Client: The target is a DUF4286 domain-containing protein from Bacteroidota. The site is a stretch of beta strands with neighbouring loops and helical residues, and the binder is a nanobody.

Target sequence: MYIYNVTINIENSVHDQWLEWMKSEHIPAMLDTGKFSKALMTKVQVEEEMGGVTYSIQYRTDSKETLQRYYEENADELRAQSRVFEGKFVAFRTELEIVCEQ

Starting nanobody: QVQLQESGGGLVQPGGSLRLSCAASGFTFSSYPMSWVRQAPGEGREWVSSIETIFGDKYYADSVKGRFTIARDNVKNTLYLLMDSLKSDDTAVYYCARGALPFRLDSWGQGTQVTVSS

Predicted starting complex, target first:
């Protein structure tokens, strides 16, 4: 079991619009690819001198092979959906292996 | 142990160009976002640019957009900053750092001095 983690810092000026769009449109679209079974969106508790708000969105997938297929088949389209916010966010991605869940 | 060594700084005239390099060791370079941060005399550190891992997306502070280009070579474990159209306000010590804002930048080197002066 793997997690595709996306960490996003979003500017205050578009935060509410972006957050609503994430919850109502983008996260559902990610799940609709059929490659992720669950999404967990959390607000990261950091002090940012530069401003903005930081979130982590963790998408659960069954294997690295499925995640590779997401990159090949869907990622360009899903990443393009964020174009309306171009210049207003910074996004970083990490692949996580679930070692333990209790 | 994480080690980062910057090089390529120097004295340059306004409008000039420099290429900074950062040699990385002690970690899996390709698995981490990497950043450039600068510090002018008497000021705090200012984030300049970051490059992420999976898609190679590049991010720039507004003060350097259109003038600076970040790049990485995962074979040579080297981070680069190509600086064009340099201004006196770009005078600073430039640091290579592991991580990206909003993450903590958890490791960086001793820096390389860039001085833009006529």
């Amino acid at each position: 079991m793997y997690i595709y983690n996306v960490t996003i810092n979003i500017e205050n000026s578009v935060h509410d619009q972006w957050l609503e769009w994430m919850k109502s449109e983008h996260i559902p679209a990610m799940l609709d690819t059929g490659k992720f079974s669950k999404a967990l969106m959390t607000k990261v508790q950091v002090e940012e001198e530069m401003g903005g708000v930081t979130y982590s969105i963790q998408y659960r997938t069954d294997s690295k092979e499925t995640l590779q297929r997401y990159y090949e088949e869907n990622a360009d389209e899903l990443r393009a959906q964020s174009r309306v916010f171009e210049g207003k966010f910074v996004a970083f991605r990490t692949e996580l292996e679930i070692v333990c869940e209790q | 142990q994480v080690q980062l060594q910057e090089s390529g700084g120097g004295l340059v005239q306004p409008g000039g160009s420099l290429r900074l390099s950062c040699a990385a060791s002690g970690f899996t370079f390709s698995s981490y976002p990497m950043s450039w941060v600068r510090q002018a005399p008497g000021e705090g550190r200012e984030w300049v640019s970051s490059i992420e891992t999976i898609f190679g997306d590049k991010y720039y502070a507004d003060s350097v957009k259109g003038r600076f280009t970040i790049a990485r070579d995962n074979v040579k474990n080297t981070l680069y900053l190509l600086m064009d159209s340099l201004k006196s306000d770009d005078t600073a010590v430039y640091y290579c750092a592991r991580g990206a804002l909003p993450f903590r930048l958890d490791s960086w080197g001793q820096g390389t001095q860039v001085t833009v002066s006529s």

How should I read the comparisons?

Consultant: Every structure and every shift in binding here comes from computation, not measurement. Each step modifies the incumbent, the best nanobody so far, and is judged against it. Numbering runs sequentially along each chain, without an antibody scheme.

Client: What happens with valine in place of both Tyr59 and Phe103?

Consultant: The pair is expected to reduce affinity sharply. In CDR2, Tyr59 lies against the target's Val90, Ala91 and Phe92 and hydrogen-bonds to the Ala91 backbone. In CDR3, Phe103 touches target Thr7 and Phe92. Valine has neither their reach nor a hydroxyl, but the variant cannot be placed reliably, and neither replacement can be blamed alone.

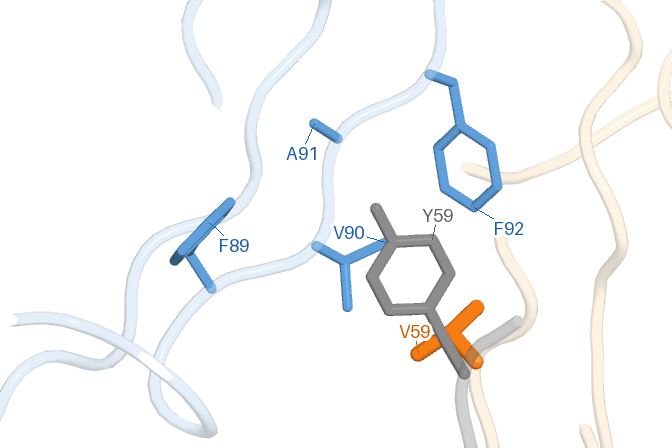
Valine in place of Tyr59 is shown near target Phe89 through Phe92, with the old side chain gray, the new one orange and target residues blue. Throughout, dashed lines are the polar contacts of just the one model drawn; the text follows the consensus of the predictions, so the two can differ.

Client: And phenylalanine in place of Leu101?

Consultant: Predicted affinity stays about level, so the incumbent remains. This CDR3 leucine rests on the target's loop residue Met50. The ring keeps that contact and also reaches target Glu48, but touching more surface brings no evident gain.

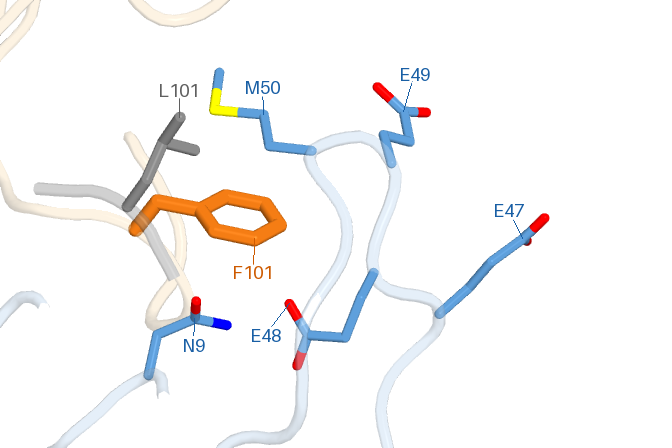
Phenylalanine in place of Leu101 appears beside target Glu48 and Met50.

Client: What about glutamate in place of Phe55, with histidine in place of Tyr59?

Consultant: Expect a large loss of affinity, with no dependable binding arrangement. Phe55, in CDR2, nestles against the target's helical Tyr71, Ala75 and Arg79, plus strand residue Arg93. An acid might seem to suit those arginines, but it gives up the broad nonpolar ring. Histidine may also be too short to keep Tyr59's hydrogen bond.

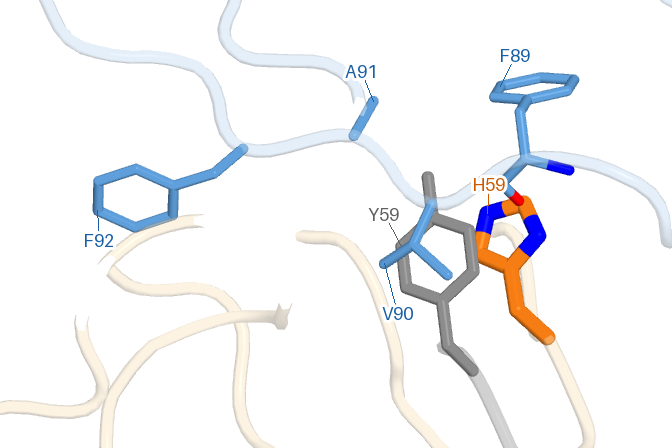
Histidine in place of Tyr59 is drawn with target Val90, Ala91 and Phe92.

Client: Suppose it is tryptophan in place of Phe55 and isoleucine in place of Tyr59?

Consultant: That is also expected to reduce affinity greatly. The new contacts are uncertain. Tryptophan stays aromatic but may be too bulky beside the target helix, while isoleucine has no side-chain group to bond with the backbone of target Ala91.

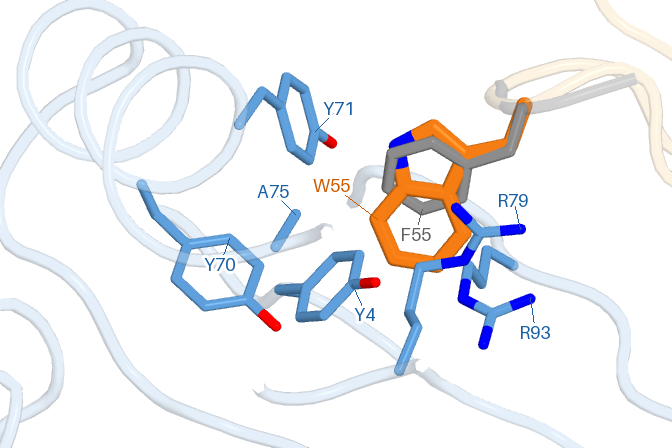
Tryptophan in place of Phe55 is overlaid on the earlier pose, near target Tyr71, Ala75, Arg79 and Arg93.

Client: How do arginine in place of Pro33 and glycine in place of Ala100 fare?

Consultant: They leave expected affinity essentially unchanged and are not kept. Pro33 in CDR1 and Ala100 in CDR3 both touch target Phe92. Arginine maintains its contact, whereas glycine has no lasting one. Either both positions are tolerant or the effects cancel.

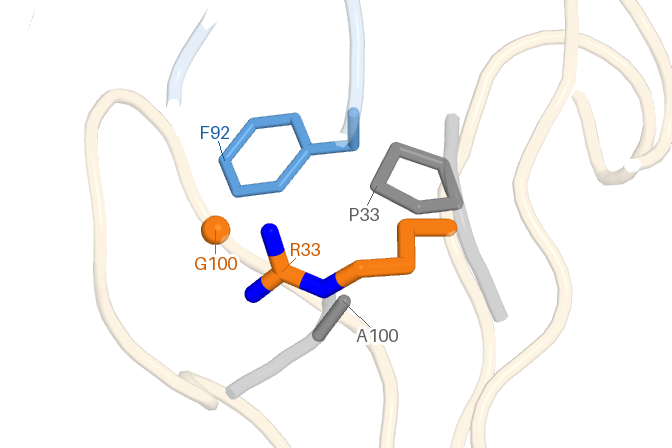
Arginine in place of Pro33 and glycine in place of Ala100 are shown with target Phe92.

Client: Next, tyrosine in place of Thr53 and methionine in place of Phe55?

Consultant: This step is expected to reduce affinity. Thr53, in CDR2, only grazes target Arg93, and where the new side chains settle is unclear. Flexible methionine may imitate Phe55's flat ring poorly, though the bulkier tyrosine could contribute too.

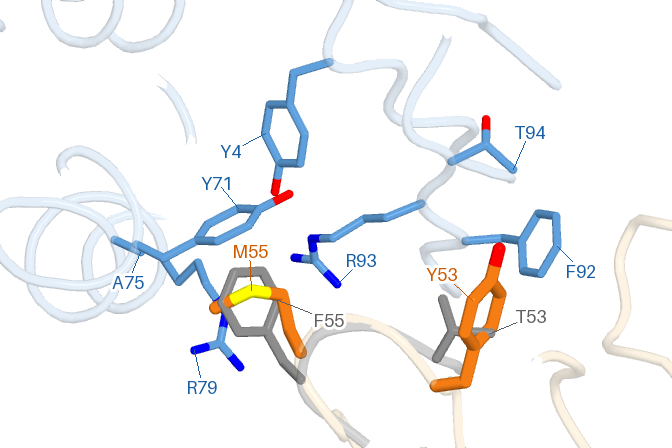
Methionine in place of Phe55 and tyrosine in place of Thr53 appear near target Tyr71, Arg79 and Arg93.

Client: What does glycine in place of Ile54 do?

Consultant: Predicted affinity falls steeply. Ile54, in CDR2, fits against the target's Tyr71, Arg93 and Glu95, and without it no convincing complex emerges. Glycine removes that packing and probably loosens the loop as well.

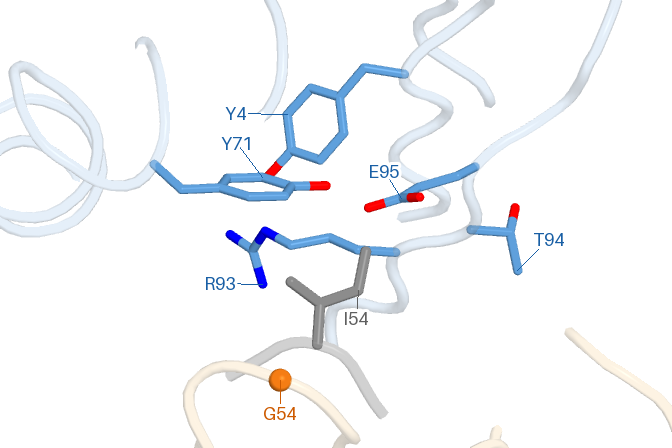
Glycine in place of Ile54 is shown with target Tyr71, Arg93 and Glu95.

Client: And isoleucine in place of Phe55, alone?

Consultant: That is expected to reduce affinity severely, and it leaves the nanobody's position unresolved. Hydrophobicity alone seems insufficient here. A flat ring probably fits among target Tyr71, Arg79 and Arg93 in a way that a shorter, branched chain cannot.

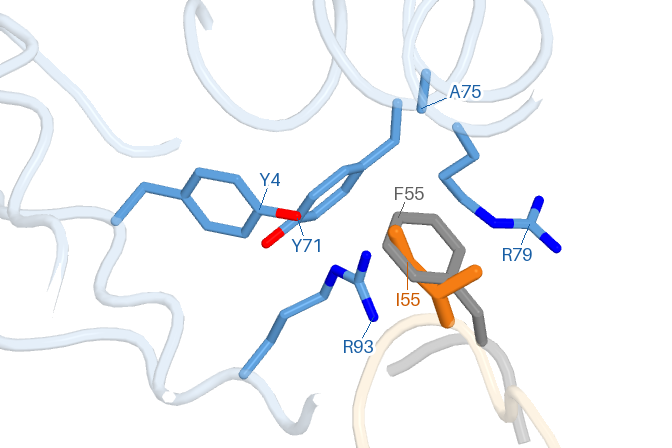
Isoleucine in place of Phe55 is drawn among target Tyr71, Ala75, Arg79 and Arg93.

Client: What of aspartate in place of Glu52, with glycine in place of Phe55?

Consultant: Much weaker binding is predicted. Glu52, in CDR2, leans on target Phe92 and forms a salt bridge with target Arg93. Aspartate keeps the charge with less reach, and glycine deletes the Phe55 ring. With two changes and no trustworthy structure, the cost of the shorter acid is unknown.

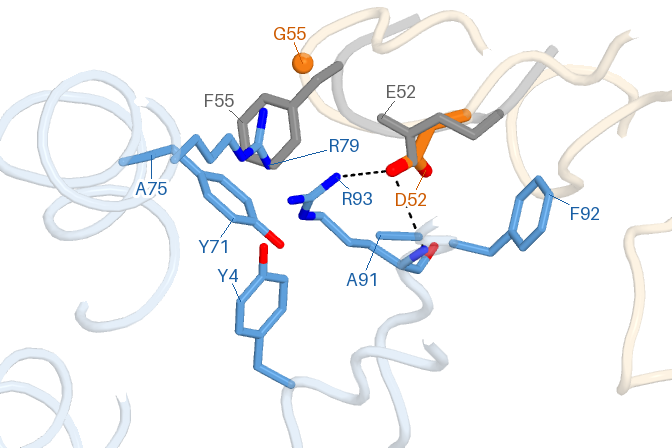
Glycine in place of Phe55 and aspartate in place of Glu52 appear with target Tyr71, Phe92 and Arg93.

Client: Then phenylalanine in place of Glu52 and tryptophan in place of Thr53?

Consultant: Together they are expected to reduce affinity heavily. Phenylalanine cannot make the salt bridge to target Arg93, and adjacent large rings may crowd CDR2. That is inference, since the variant has no well-defined placement.

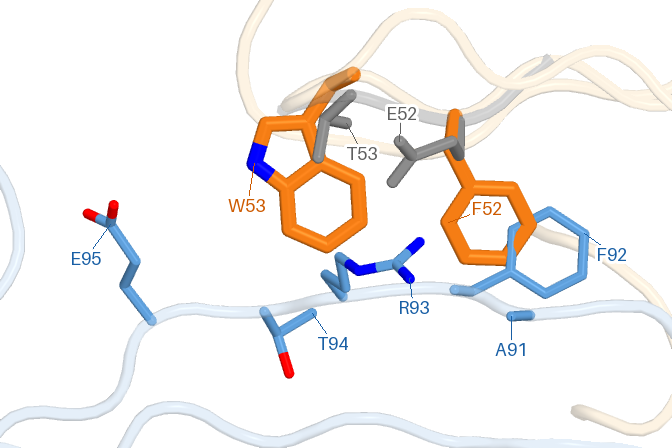
Phenylalanine in place of Glu52 and tryptophan in place of Thr53 are overlaid on the earlier pose beside target Phe92 and Arg93.

Client: How about alanine in place of Phe103?

Consultant: It is expected to enhance affinity, and this variant becomes the incumbent. The ring's contacts with target Thr7 and Phe92 give way to a backbone hydrogen bond from Ala103 to target Glu48. The binder's Leu101 now reaches target Asn9 and Phe92, although its Pro33 leaves Phe92. The smaller side chain apparently lets CDR3 settle differently, so a residue in contact is not necessarily the best one for its position.

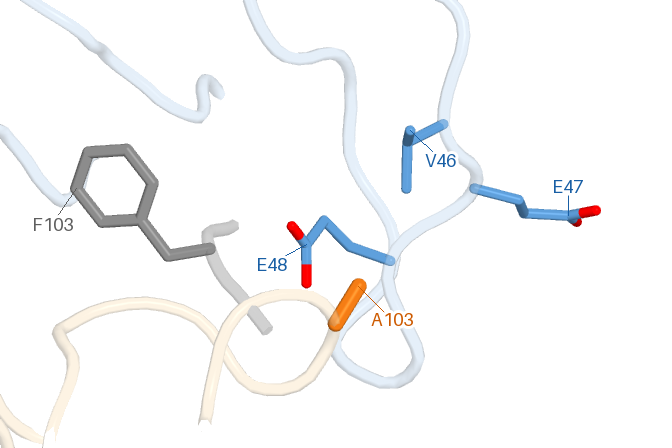
Alanine in place of Phe103 is shown near target Val46, Glu47 and Glu48, with the old binder laid onto the new pose.

Client: What follows from aspartate in place of Phe55 and tyrosine in place of Pro102?

Consultant: A large drop in affinity is expected. Asp55 trades the ring's packing for a salt bridge to target Arg79. In CDR3, Pro102 touches target Glu49 and Met50, whereas Tyr102 meets target Ser56 and hydrogen-bonds to Gln58. The nanobody shifts, and its Leu101 loses target Val90 and Phe92. The new contacts, including some from the framework, seem not to repay the lost packing.

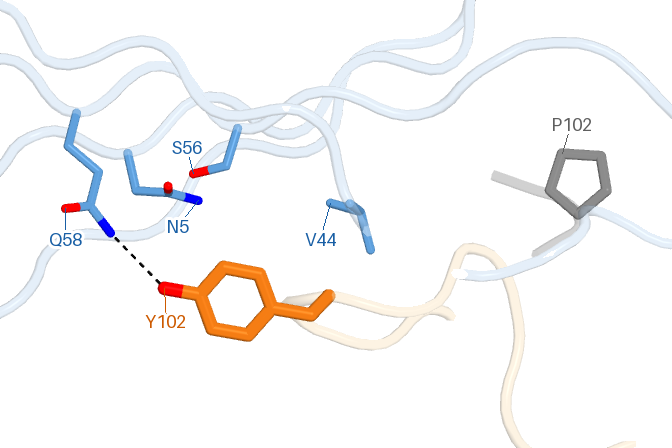
Tyrosine in place of Pro102 appears near target Ser56 and Gln58, with the old binder laid onto the new pose.

Client: And threonine in place of Tyr59, with isoleucine in place of Leu101?

Consultant: These are expected to reduce affinity markedly, with no clear bound structure. Leu101 in the incumbent spans the target's Asn9, Glu48, Met50, Val90 and Phe92, a fit that different branching might disturb. Threonine is probably too short to stand in for Tyr59, which could itself explain the loss.

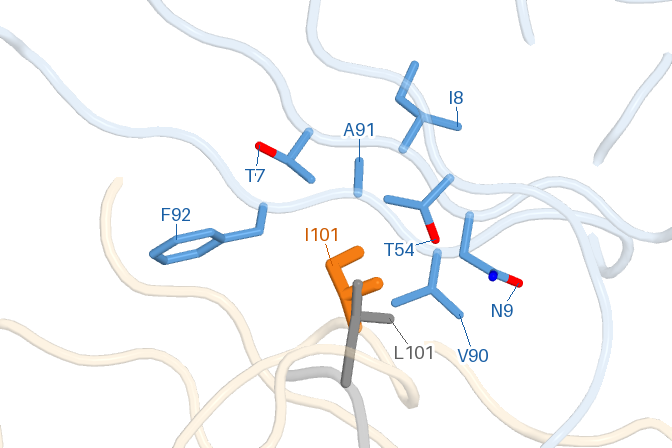
Isoleucine in place of Leu101 is drawn with target Asn9, Val90 and Phe92.

Client: What about just serine in place of Tyr59?

Consultant: Modelled affinity is far lower. Tyr59 here covers target Phe89, Val90 and Ala91 while bonding to the Ala91 backbone, and the serine variant finds no secure seat. A hydroxyl alone appears inadequate: the ring probably both packs along the strand and carries that hydroxyl to its partner.

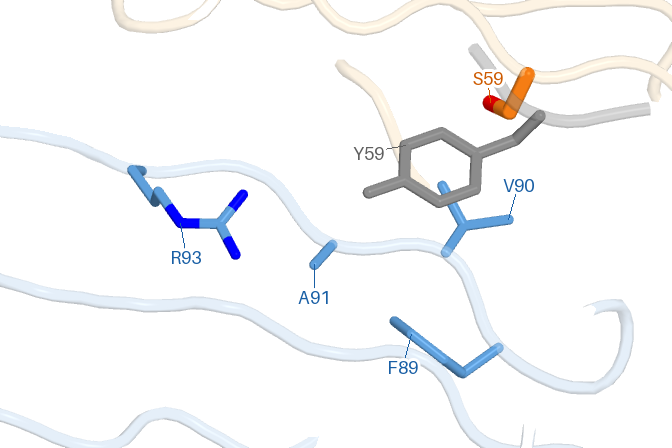
Serine in place of Tyr59 is shown beside target Phe89, Val90 and Ala91.

Client: Consider tyrosine in place of Glu52 and methionine in place of Tyr59.

Consultant: That combination is expected to reduce affinity drastically. Its contacts cannot be assigned, but it removes both the charge that pairs with target Arg93 and the hydroxyl that bonds to target Ala91. Packing alone is unlikely to replace either interaction.

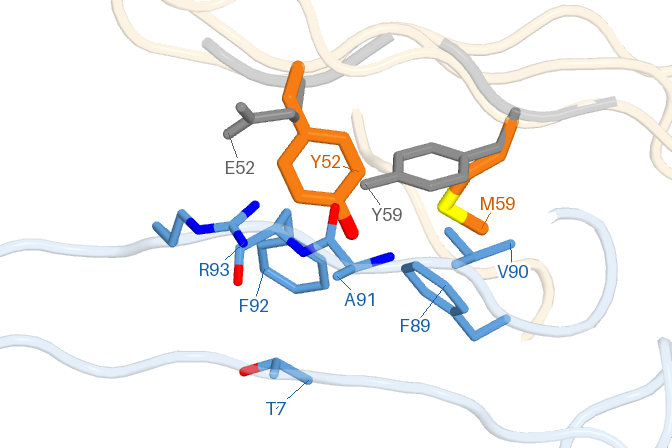
Methionine in place of Tyr59 and tyrosine in place of Glu52 are overlaid on the earlier pose near target Phe89 through Arg93.

Client: What happens with phenylalanine in place of both Leu101 and Arg104?

Consultant: The pair is expected to enhance affinity, and both enter the incumbent. Arg104, in CDR3, only brushes target Val44 and Glu48, while Phe104 sits on the target's strand residues Thr7 and Thr54. Phe101 keeps leucine's partners and adds those same threonines. Elsewhere, binder Pro33 regains target Phe92, and binder Pro102 and Ala103 meet target Glu48 and Val46, respectively. Better coverage of the strands may explain the gain, but this step isolates neither ring.

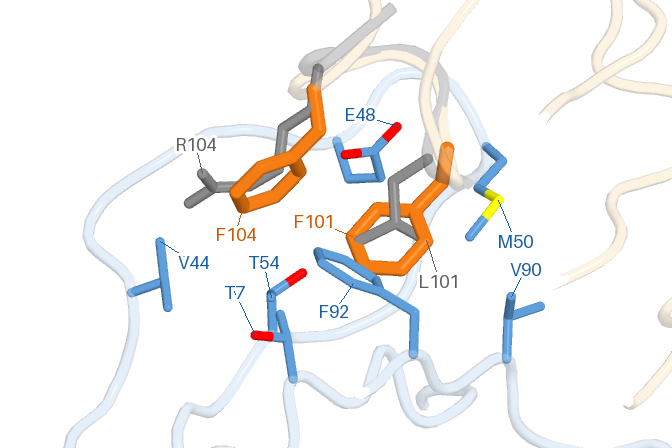
Phenylalanine in place of both Leu101 and Arg104 appears with target Thr7, Glu48, Thr54 and Phe92.

Client: And leucine in place of Phe101, with alanine in place of Leu105?

Consultant: Expected affinity rises, and both replacements carry forward. Leu101 holds target Asn9, Met50, Val90 and Phe92 but releases Thr7, Glu48 and Thr54. Binder Ala103 gains packing against target Glu48, and binder Pro102 loses target Met50. Position 105, in CDR3, has no persistent target contact with either side chain, so the contacts do not readily explain the gain. An effect on loop shape is possible.

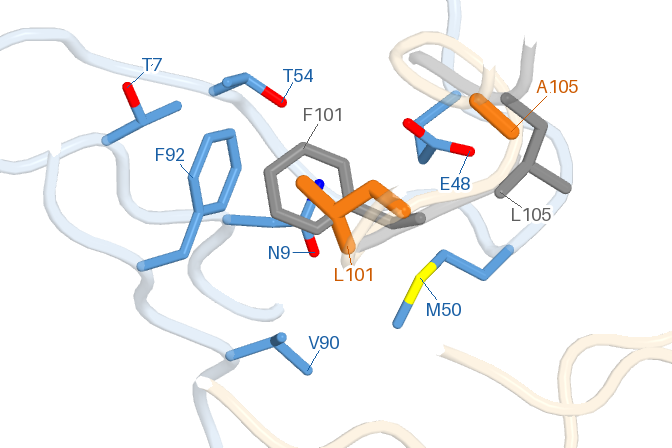
Leucine in place of Phe101 and alanine in place of Leu105 are shown with target Asn9, Met50, Val90 and Phe92.

Client: What does proline in place of Ala100 do?

Consultant: It is expected to reduce affinity. Proline still touches target Phe92, but the binder's Pro33 and Leu101 both lose that ring, and its Leu101 takes over target Glu48 from Pro102. Proline's constrained backbone may pull CDR3 away from its preferred shape.

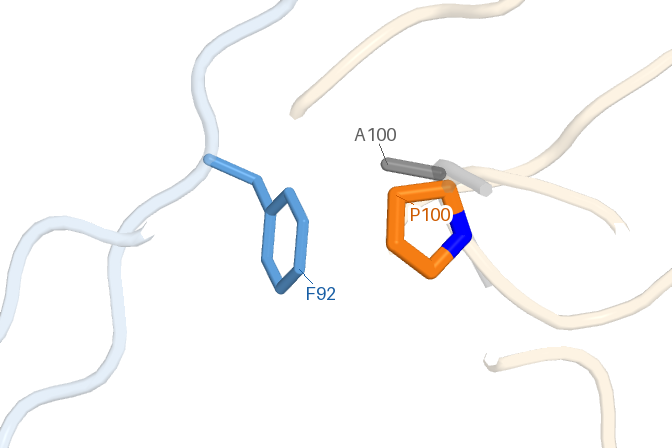
Proline in place of Ala100 is drawn beside target Phe92.

Client: How about threonine in place of Ser50 and asparagine in place of Asp57?

Consultant: Weaker binding is predicted for this CDR2 pair. Thr50 presses on target Val90, which serine only skims. However, Asp57 forms salt bridges with target Arg79 and Arg93, and neutral asparagine hardly reaches either. Binder Pro33 and Pro102 also lose target Phe92 and Glu48, respectively. The missing charge is a plausible cause, though it is not tested alone.

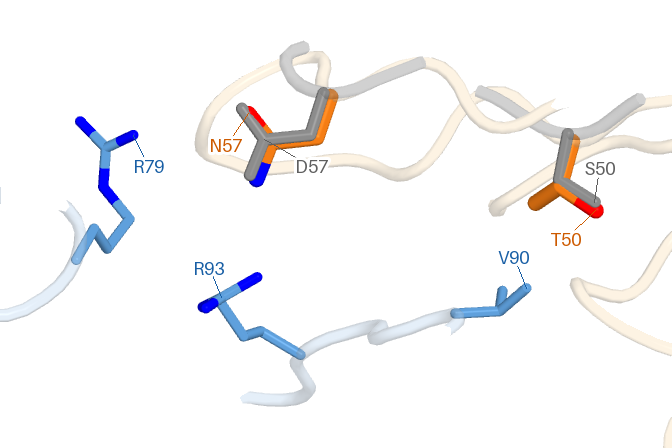
Asparagine in place of Asp57 and threonine in place of Ser50 appear with target Arg79, Val90 and Arg93.

Client: Which design ranks highest overall?

Consultant: The one with alanine in place of Phe103, phenylalanine in place of Arg104 and alanine in place of Leu105. Together these are expected to enhance affinity greatly over the start, and the interface is modelled with confidence.

Its sequence is: QVQLQESGGGLVQPGGSLRLSCAASGFTFSSYPMSWVRQAPGEGREWVSSIETIFGDKYYADSVKGRFTIARDNVKNTLYLLMDSLKSDDTAVYYCARGALPAFADSWGQGTQVTVSS

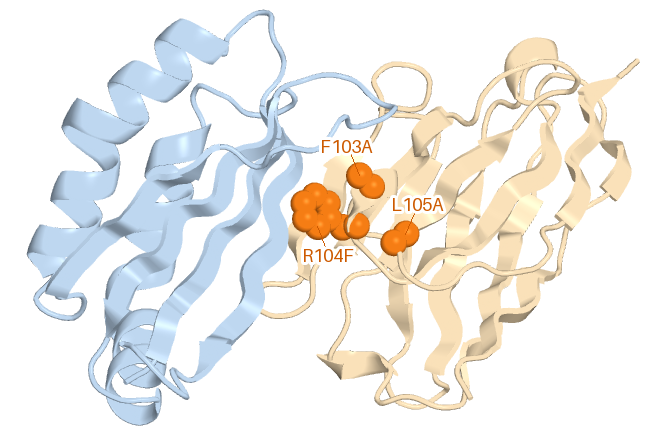
The whole final complex shows the target in pale blue and the binder in pale orange, with side chains that differ from the start as orange spheres.

Client: So what does this target want from a binder?

Consultant: The predictions favor a CDR2 that combines shaped packing with negative charge. Ile54 and the ring of Phe55 fit around target Tyr71 and Arg93, while Tyr59 lies along the target strand and bonds to its Ala91 backbone. The binder's Glu52 pairs with target Arg93, and its Asp57 with both Arg79 and Arg93. Single replacements support positions 54, 55 and 59, whereas the evidence for the acids comes only from paired changes.

In CDR3, the predictions favor alanine at 100 and leucine at 101 against target Phe92, a small residue at 103 whose backbone can reach target Glu48, and phenylalanine at 104 over target Thr7, Val46, Thr54 and Phe92, accompanied by alanine at 105. They argue against stripping the side chain from binder position 54, exchanging the rings at 55 or 59, removing the acids, or putting proline at 100.